# Designing a minibinder against ThiS

How does a small protein grip a surface made largely of short side chains and bare backbone? That is the problem posed by this site on ThiS, a thiamine biosynthesis protein from Streptomyces. A glycine-rich tail lies beside strands and a short helix, mixing greasy patches, charges and peptide groups that need hydrogen-bond partners.

Target sequence: MKLHFTGTLQRFVDFDPVLTLPAGTLAETLRRAEERYPRLRPVLRDNGGRLRRTHRVVLNGELLASPDDDLMLRDGDTVEILTAIAGG

Starting binder, 89 residues: SLIRAKVEANYKGEVEIMDFYLESEDAVYNLFREIYDNFGDDVSSAYISFTSPSGRRYEYTARFYYDENEELKVKVRGNGKEFTKTLRR

A model of the two together, with the target as the first chain:
């Protein structure tokens, strides 16, 4: 599967936003990304170790409303992680 | 729905192209700070463009610098206007 970090997150992956990773759960793929780019963990995770709610998850082009850590991902899936900028 | 803003940043003497996502048109005023937060002091300028949900096209040119008081500033030009903003650290 392919994992993309875009927008405000790109600098934490040295502006190389695409990782090719084994299929597995969302939590497992994020953990593997964090092992490769340790600076990701404090910006991805809250104090409870969960994906921060400010991040958006796009699976195969579809924005997920409430992505679960145990979401199963397949070979050939493309997942994008991003943070949207608020107004005001 | 999210607005996809294209950013072309002059970073370390090279142009880096990336997308940022805005929750609304006025989020562009927070985007300049987010560009600096992504690139740091090595960003000198950026060109920003997006199309609003109503179909209106927006384009901005931004220049980043420290003034003589060592305050971080961005000078912005776009949509017939020009202004300077102090960025938050």
């Amino acid at each position: 599967m392919k994992l993309h970090f875009t927008g405000t997150l790109q600098r934490f992956v040295d502006f190389d936003p695409v990782l090719t990773l084994p299929a597995g759960t969302l939590a497992e793929t994020l953990r593997r990304a964090e092992e490769r780019y340790p600076r990701l963990r404090p910006v991805l995770r809250d104090n409870g170790g969960r994906l921060r709610r400010t991040h958006r998850v796009v699976l195969n082009g579809e924005l997920l409303a409430s992505p679960d850590d145990d979401l199963m991902l397949r070979d050939g899936d493309t997942v994008e992680i991003l943070t949207a900028i608020a107004g005001g | 729905s999210l607005i996809r803003a294209k950013v072309e940043a002059n970073y370390k003497g090279e142009v880096e192209i990336m997308d940022f996502y805005l929750e609304s048109e006025d989020a562009v005023y927070n985007l300049f700070r987010e560009i600096y937060d992504n690139f740091g002091d090595d960003v000198s300028s950026a060109y920003i463009s997006f199309t609003s949900p109503s179909g209106r096209r927006y384009e901005y040119t931004a220049r980043f610098y420290y003034d003589e008081n060592e305050e971080l500033k961005v000078k912005v030009r776009g949509n017939g206007k020009e202004f300077t903003k102090t960025l938050r650290r």

All structures here are computed, and every effect on binding is a prediction drawn from them, not a measurement.

The binder lays its second strand along the target, making backbone hydrogen bonds to target Gly7 and Ile85, with its first helix alongside. Each candidate edits the baseline, meaning the best binder so far.

## Y21I/L22F/F39K

Q: Binder Tyr21 rests on target Leu82 and pairs its backbone with Ile85, while binder Leu22 and Phe39 touch target Ile85 and Phe15, respectively. What does Y21I/L22F/F39K do?

A: It is predicted to be harmful, and no reliable pose emerges. Three packing side chains change together, so none can be singled out.

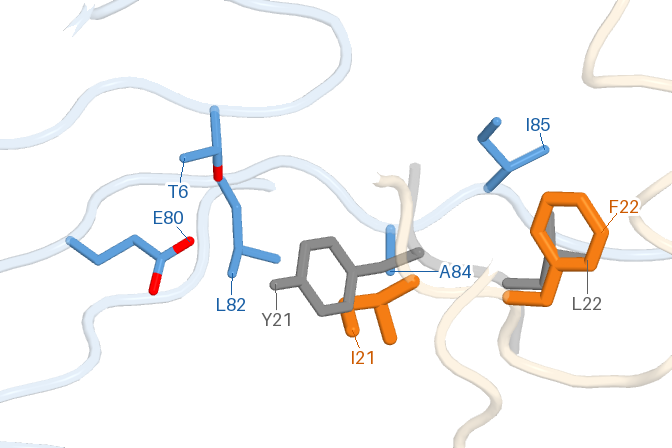
Y21I and L22F near target Leu82 and Ile85, with old side chains gray, new ones orange and target residues blue. Here and below, any dashes link polar atoms that lie close in one sampled model; a bond that most other predictions lack is treated as absent in the text.

## N38L

Q: Asn38, in the binder's first helix, lies against target Thr8 and Arg11. How does N38L fare?

A: It is predicted to be harmless, ranking about level, and the baseline stays. Leucine touches target Arg11 and Phe15, but both it and binder Phe20 lack the former contact with Thr8. Gains and losses may cancel.

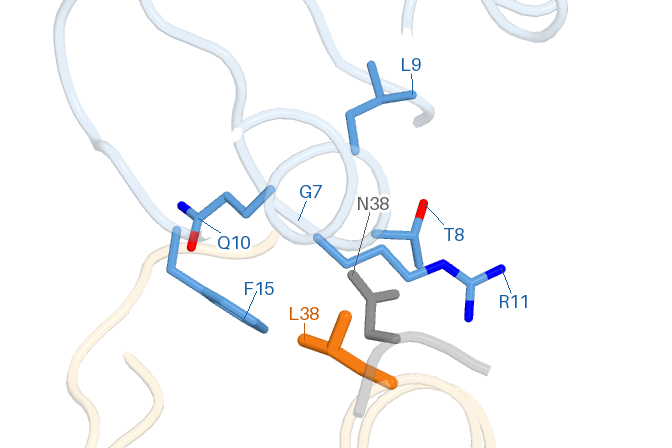
N38L beside target Thr8, Arg11 and Phe15.

## L22I

Q: Leu22, in the binder's second strand, sits on target Ile85. Does its isomer, in L22I, make a difference?

A: The modelled interface improves, and this becomes the baseline. Ile22 still meets target Ile85. Nearby contacts shift, with binder Tyr21 reaching target Thr6 and binder Phe20 leaving Ile85. Isoleucine branches next to the backbone and favors strands, so it may hold this segment in better shape.

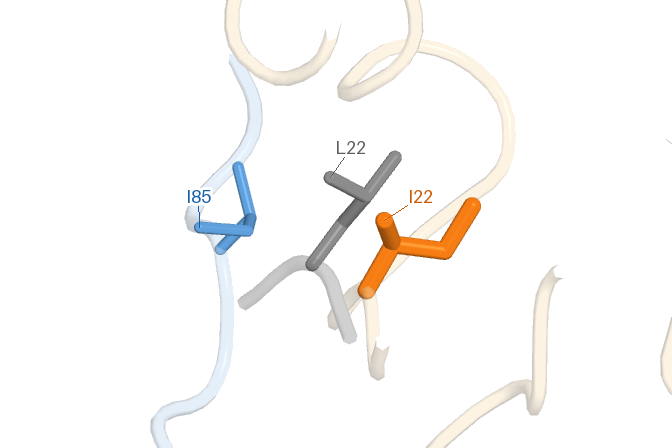
L22I against target Ile85.

## M18A/N38L

Q: Binder Met18, in the second strand, covers target Gln10 and Phe15. Binder Asn38 touches target Thr8 and Arg11, hydrogen-bonding with the latter. What follows from M18A/N38L?

A: Predicted affinity is higher, and both edits are carried forward. Ala18 only grazes target Gln10, while Leu38 spreads over Thr8, Gln10, Arg11 and Phe15. Binder Arg4 also gains a salt bridge to target Glu80. Since N38L alone made little difference earlier, removing methionine may give leucine room, though M18A is never tried alone.

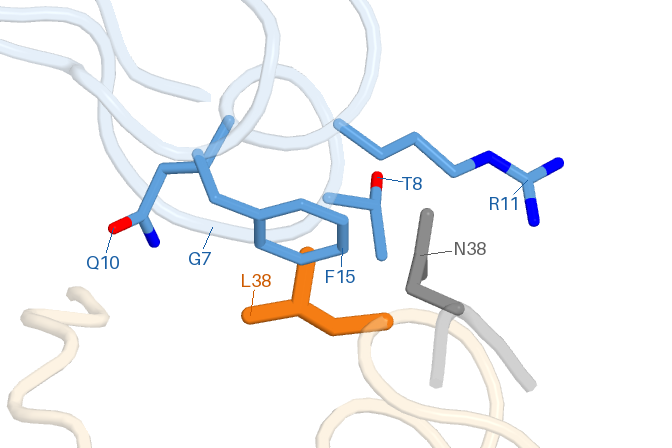
N38L among target Thr8, Gln10, Arg11 and Phe15.

## Y11L/D26N/A27L

Q: Binder Tyr11 brushes target Phe15. In a binder loop, Asp26 skims target Gly87 and Gly88, and Ala27 touches Ala86. What about Y11L/D26N/A27L?

A: The candidate underperforms badly in silico, with no dependable placement. Leucine at 27 might crowd the target's tail, but either other edit could be responsible.

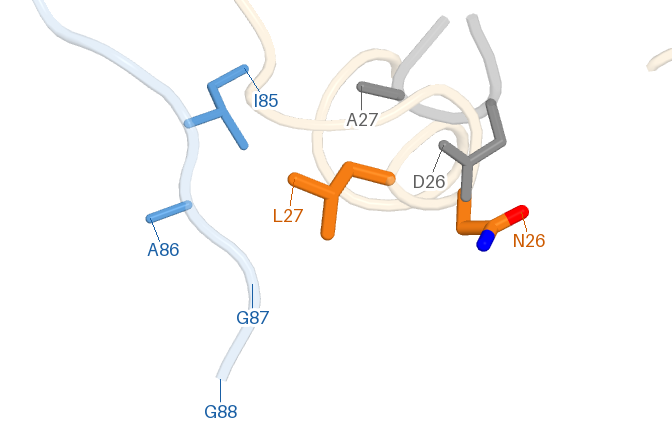
A27L and D26N beside the target's tail, Ile85 to Gly88.

## E16Y/I22L/L38N

Q: Binder Glu16 has no lasting target contact, Ile22 meets target Ile85, and Leu38 covers the target's Thr8-to-Phe15 patch. How does E16Y/I22L/L38N compare?

A: Predicted affinity is lower. Tyr16 finds no steady partner, Leu22 keeps target Ile85, and Asn38 only skims the patch. Undoing two adopted edits probably explains the decline, although their shares cannot be separated.

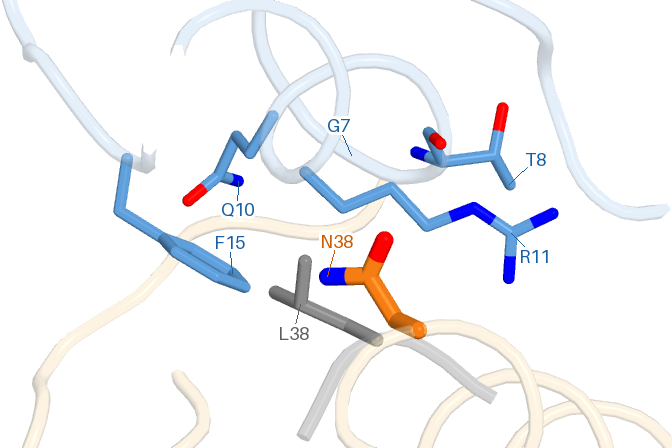
L38N near target Gly7, Thr8, Gln10, Arg11 and Phe15.

## L2W/I17A/I22V

Q: Binder Leu2, in a loop, nestles against target Leu63 and Leu82. Binder Ile17 grazes target Gln10, and binder Ile22 touches target Ile85. What comes of L2W/I17A/I22V?

A: The modelled interface deteriorates sharply, leaving no trustworthy pose. Tryptophan may be too large for its spot, or the two smaller residues may leave gaps.

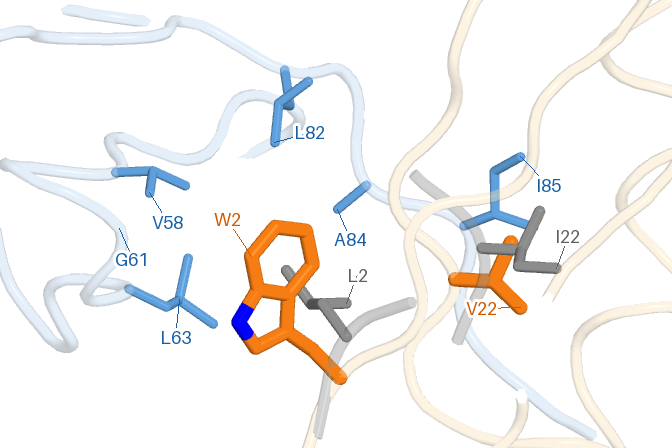
L2W and I22V near target Leu63, Leu82 and Ile85.

## A27V/E34A/L38V

Q: Binder Ala27 touches target Ala86. On the binder's helix, Glu34 leans on target Ile85 and Leu38 spans Thr8, Gln10, Arg11 and Phe15. What does A27V/E34A/L38V bring?

A: It is predicted to be very harmful. Val27 adds target Gly87 and Ala34 keeps Ile85, but Val38 reaches only Thr8 and Phe15. Binder Leu31 also loses target Ile85. Shorter side chains may thin the helix's packing, and valine is a poor helix former.

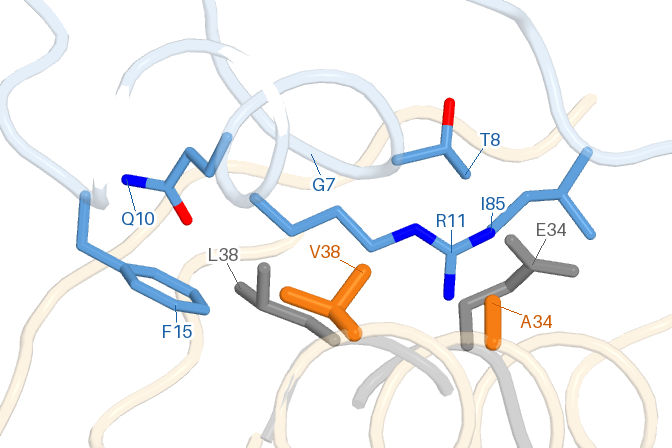
L38V and E34A facing target Thr8, Phe15 and Ile85.

## L31I

Q: Leu31, in the binder's first helix, also presses on target Ile85. What happens with L31I?

A: Predicted affinity is much lower. Ile31 still touches target Ile85, while binder Leu38 loses target Gln10. These small changes hardly explain the drop. Branching near the backbone generally suits helices less than strands, which may be why the same swap fares differently at 22 and 31.

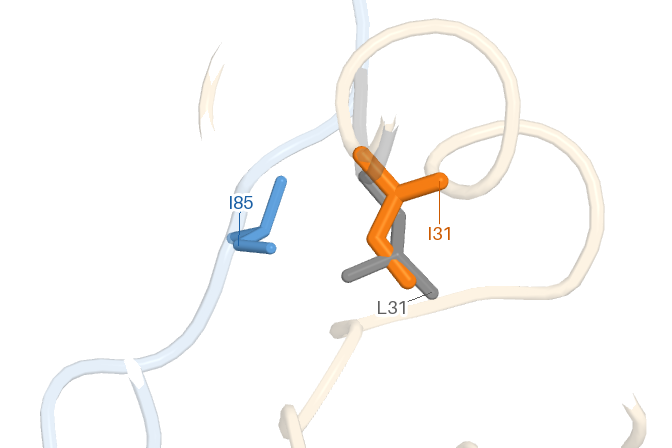
L31I against target Ile85.

## A18V

Q: Binder Ala18 makes only glancing contact with target Gln10. What is the effect of A18V?

A: It underperforms by a wide margin in silico. Valine does pack against target Gln10, but binder Tyr21 loses target Glu80. Extra bulk here may nudge the strand out of place, so a new contact need not be a gain.

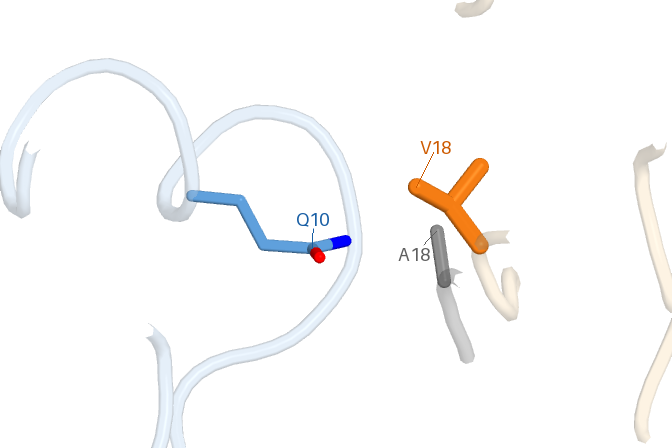
A18V next to target Gln10.

## D19T/F32S/D37E

Q: Binder Asp19 touches target His4 and pairs its backbone with Gly7. On the binder's helix, Phe32 has no steady target partner and Asp37 hydrogen-bonds with target Arg11 through backbone. How does D19T/F32S/D37E do?

A: The set is predicted to be helpful and joins the baseline. Thr19 keeps the backbone bond and rests on target Thr6, while Ser32 stays out of contact. Glu37 touches target Thr8 and forms a salt bridge with Arg11. Glutamate's reach and threonine's liking for strands are both plausible contributors, but neither is isolated.

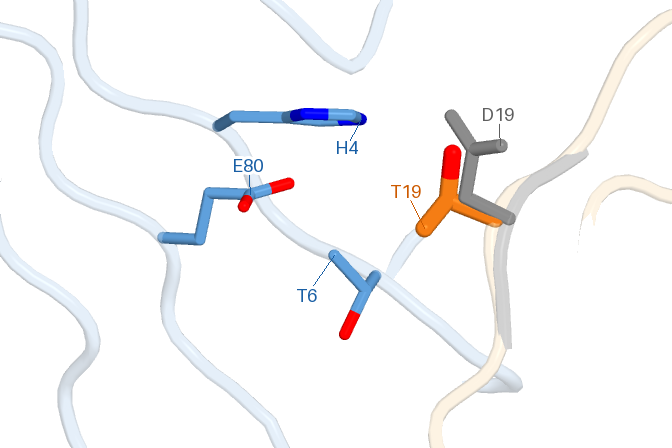
D19T near target His4, Thr6 and Glu80.

## E23F/N30G

Q: Binder Glu23, in a loop, touches target Ala84 and Ala86 and pairs its backbone with Ile85. Binder Asn30, on the helix, hydrogen-bonds to the backbone of target Ala86. What does E23F/N30G do?

A: The modelled interface deteriorates greatly. Phe23 retains only target Ala84, and Gly30 merely brushes the tail. Both hydrogen bonds are gone, which probably leaves the tail poorly held.

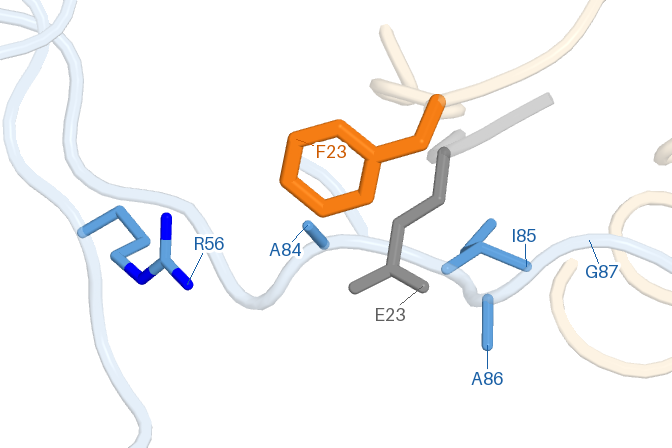
E23F beside target Arg56 and Ala84 to Gly87.

## A27D/E37D/L38N

Q: Binder Ala27 now touches target Ile85, Glu37 pairs with target Arg11, and Leu38 covers the neighboring patch. Where does A27D/E37D/L38N lead?

A: Predicted affinity is far lower, and the binder finds no convincing pose. A charge beside target Ile85, a shorter acid and the loss of leucine could each contribute.

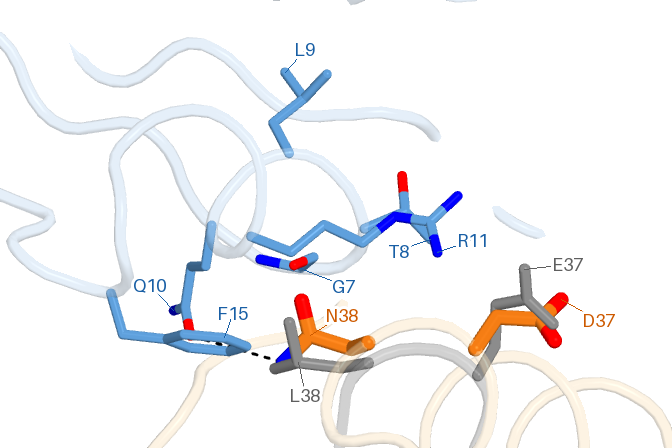
L38N and E37D near target Thr8, Arg11 and Phe15.

## I17P

Q: Ile17, in the binder's second strand, is only just in contact with target Gln10. How does I17P turn out?

A: It is predicted to be harmless, with no clear gain, so the baseline keeps isoleucine. Pro17 grazes target Gln10 in the same way. Proline often disrupts strands, but this position apparently asks little of its residue.

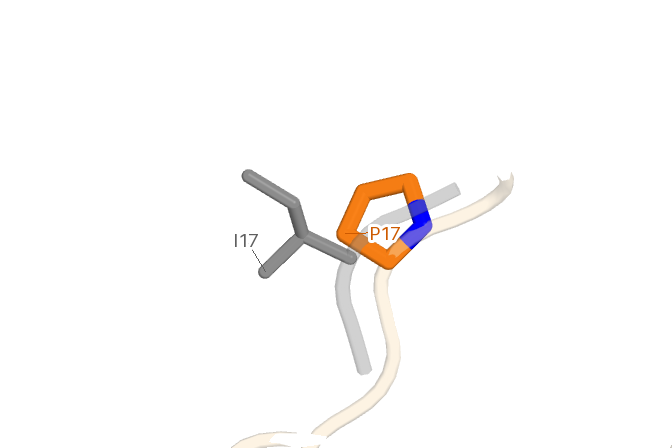
I17P, with no target residue close enough to be drawn.

## E37R/L38Q

Q: Binder Glu37 touches target Thr8 and bridges to Arg11, and binder Leu38 packs from target Thr8 to Phe15. What results from E37R/L38Q?

A: The pair is predicted to be very harmful, and the binder shifts. Arg37 bonds to the backbone of target Pro42 and Val43 but sits near the like charge of Arg52. Gln38 hydrogen-bonds to target Thr8 and Thr83. Binder Leu2 and Arg4 lose their partners. Reversing a charge and making its neighbor polar likely unseats the helix.

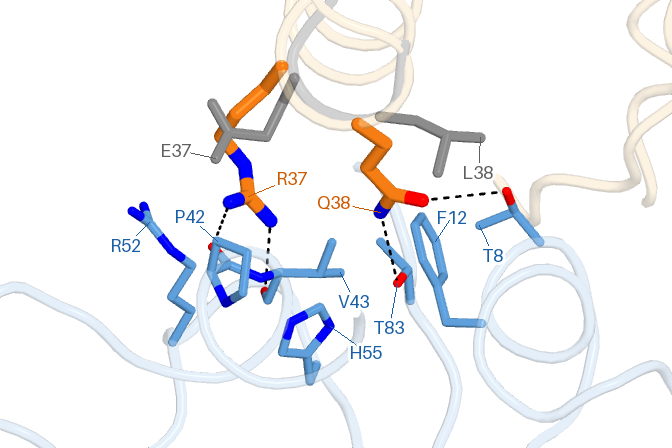
L38Q and E37R near target Thr8, Pro42, Val43, Arg52 and Thr83.

## A18L/E37D

Q: Binder Ala18 skims target Gln10, and binder Glu37 reaches target Thr8 and Arg11. How does A18L/E37D compare?

A: It underperforms heavily in silico. Leu18 packs on target Gln10 while binder Leu38 loses that contact, suggesting competition for space. Asp37 scarcely reaches target Arg11, and the salt bridge disappears. Either edit may matter.

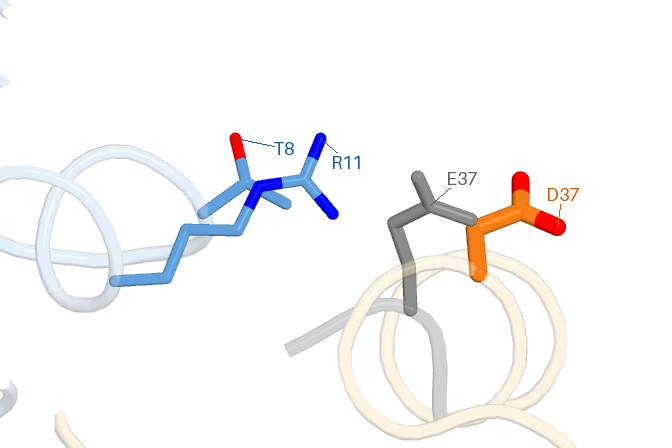
E37D near target Thr8 and Arg11.

## N30D/L38N/R56D

Q: Binder Asn30 bonds to the backbone of target Ala86, and Leu38 lies over the target's Thr8-to-Phe15 patch. Arg56, in the binder's fourth strand, has no steady target contact. What does N30D/L38N/R56D yield?

A: The modelled interface deteriorates severely. Asp30 moves to target Gly87 and the backbone of Gly88, Asn38 trades its packing for a bond to the backbone of target Gly7, and binder Asp56 remains out of contact. The new polar contacts probably fail to repay what is lost.

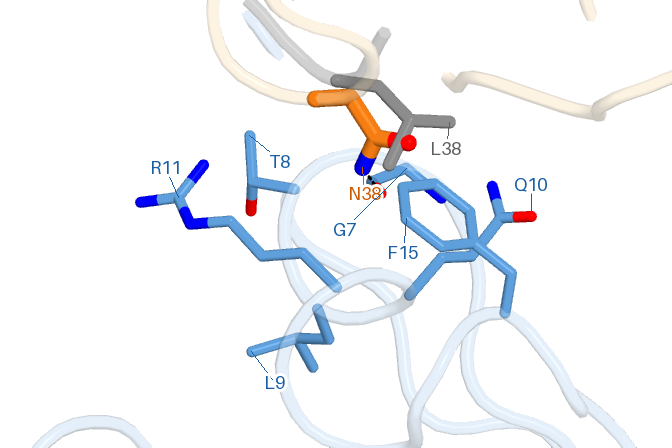
L38N near target Gly7, Thr8, Gln10, Arg11 and Phe15.

## The resulting design

The best design is the D19T/F32S/D37E candidate, which carries M18A/D19T/L22I/F32S/D37E/N38L relative to the start. It far outperforms the starting binder in silico, and its interface is modelled with confidence.

Final sequence: SLIRAKVEANYKGEVEIATFYIESEDAVYNLSREIYELFGDDVSSAYISFTSPSGRRYEYTARFYYDENEELKVKVRGNGKEFTKTLRR

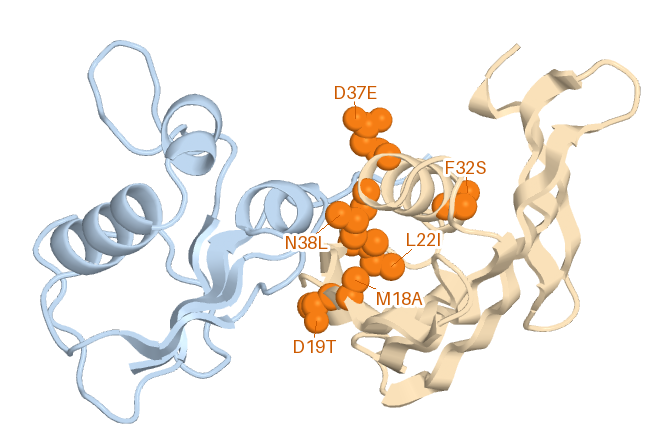
The whole final complex, with the target pale blue, the binder pale orange and side chains that differ from the start as orange spheres.

## What this target wants

The predictions favor a binder that pairs with the target's backbone and surrounds its Ile85. Binder Thr19 bonds to target Gly7, binder Tyr21 and Glu23 to Ile85, and binder Asn30 to Ala86. Binder Phe20, Ile22, Ala27, Leu31 and Glu34 enclose the Ile85 side chain. Shape matters there, with isoleucine preferred at strand position 22 and leucine at helix position 31.

Against the target's Thr8-to-Phe15 patch, the models favor leucine at 38 together with a small alanine at 18, and Phe39 adds packing on target Phe15. Glutamate at 37 reaches target Arg11, though its support comes from combined edits. Across the site, binder Leu2 and Tyr21 cover target Leu82, and binder Arg4 pairs with target Glu80.

The predictions argue against added bulk at 18 and isoleucine at 31. Less directly, since those edits came in groups, they also discourage enlarging Ala27, giving up the hydrogen bonds to the tail, shortening or reversing the charge at 37, and replacing Leu38 with something smaller or polar.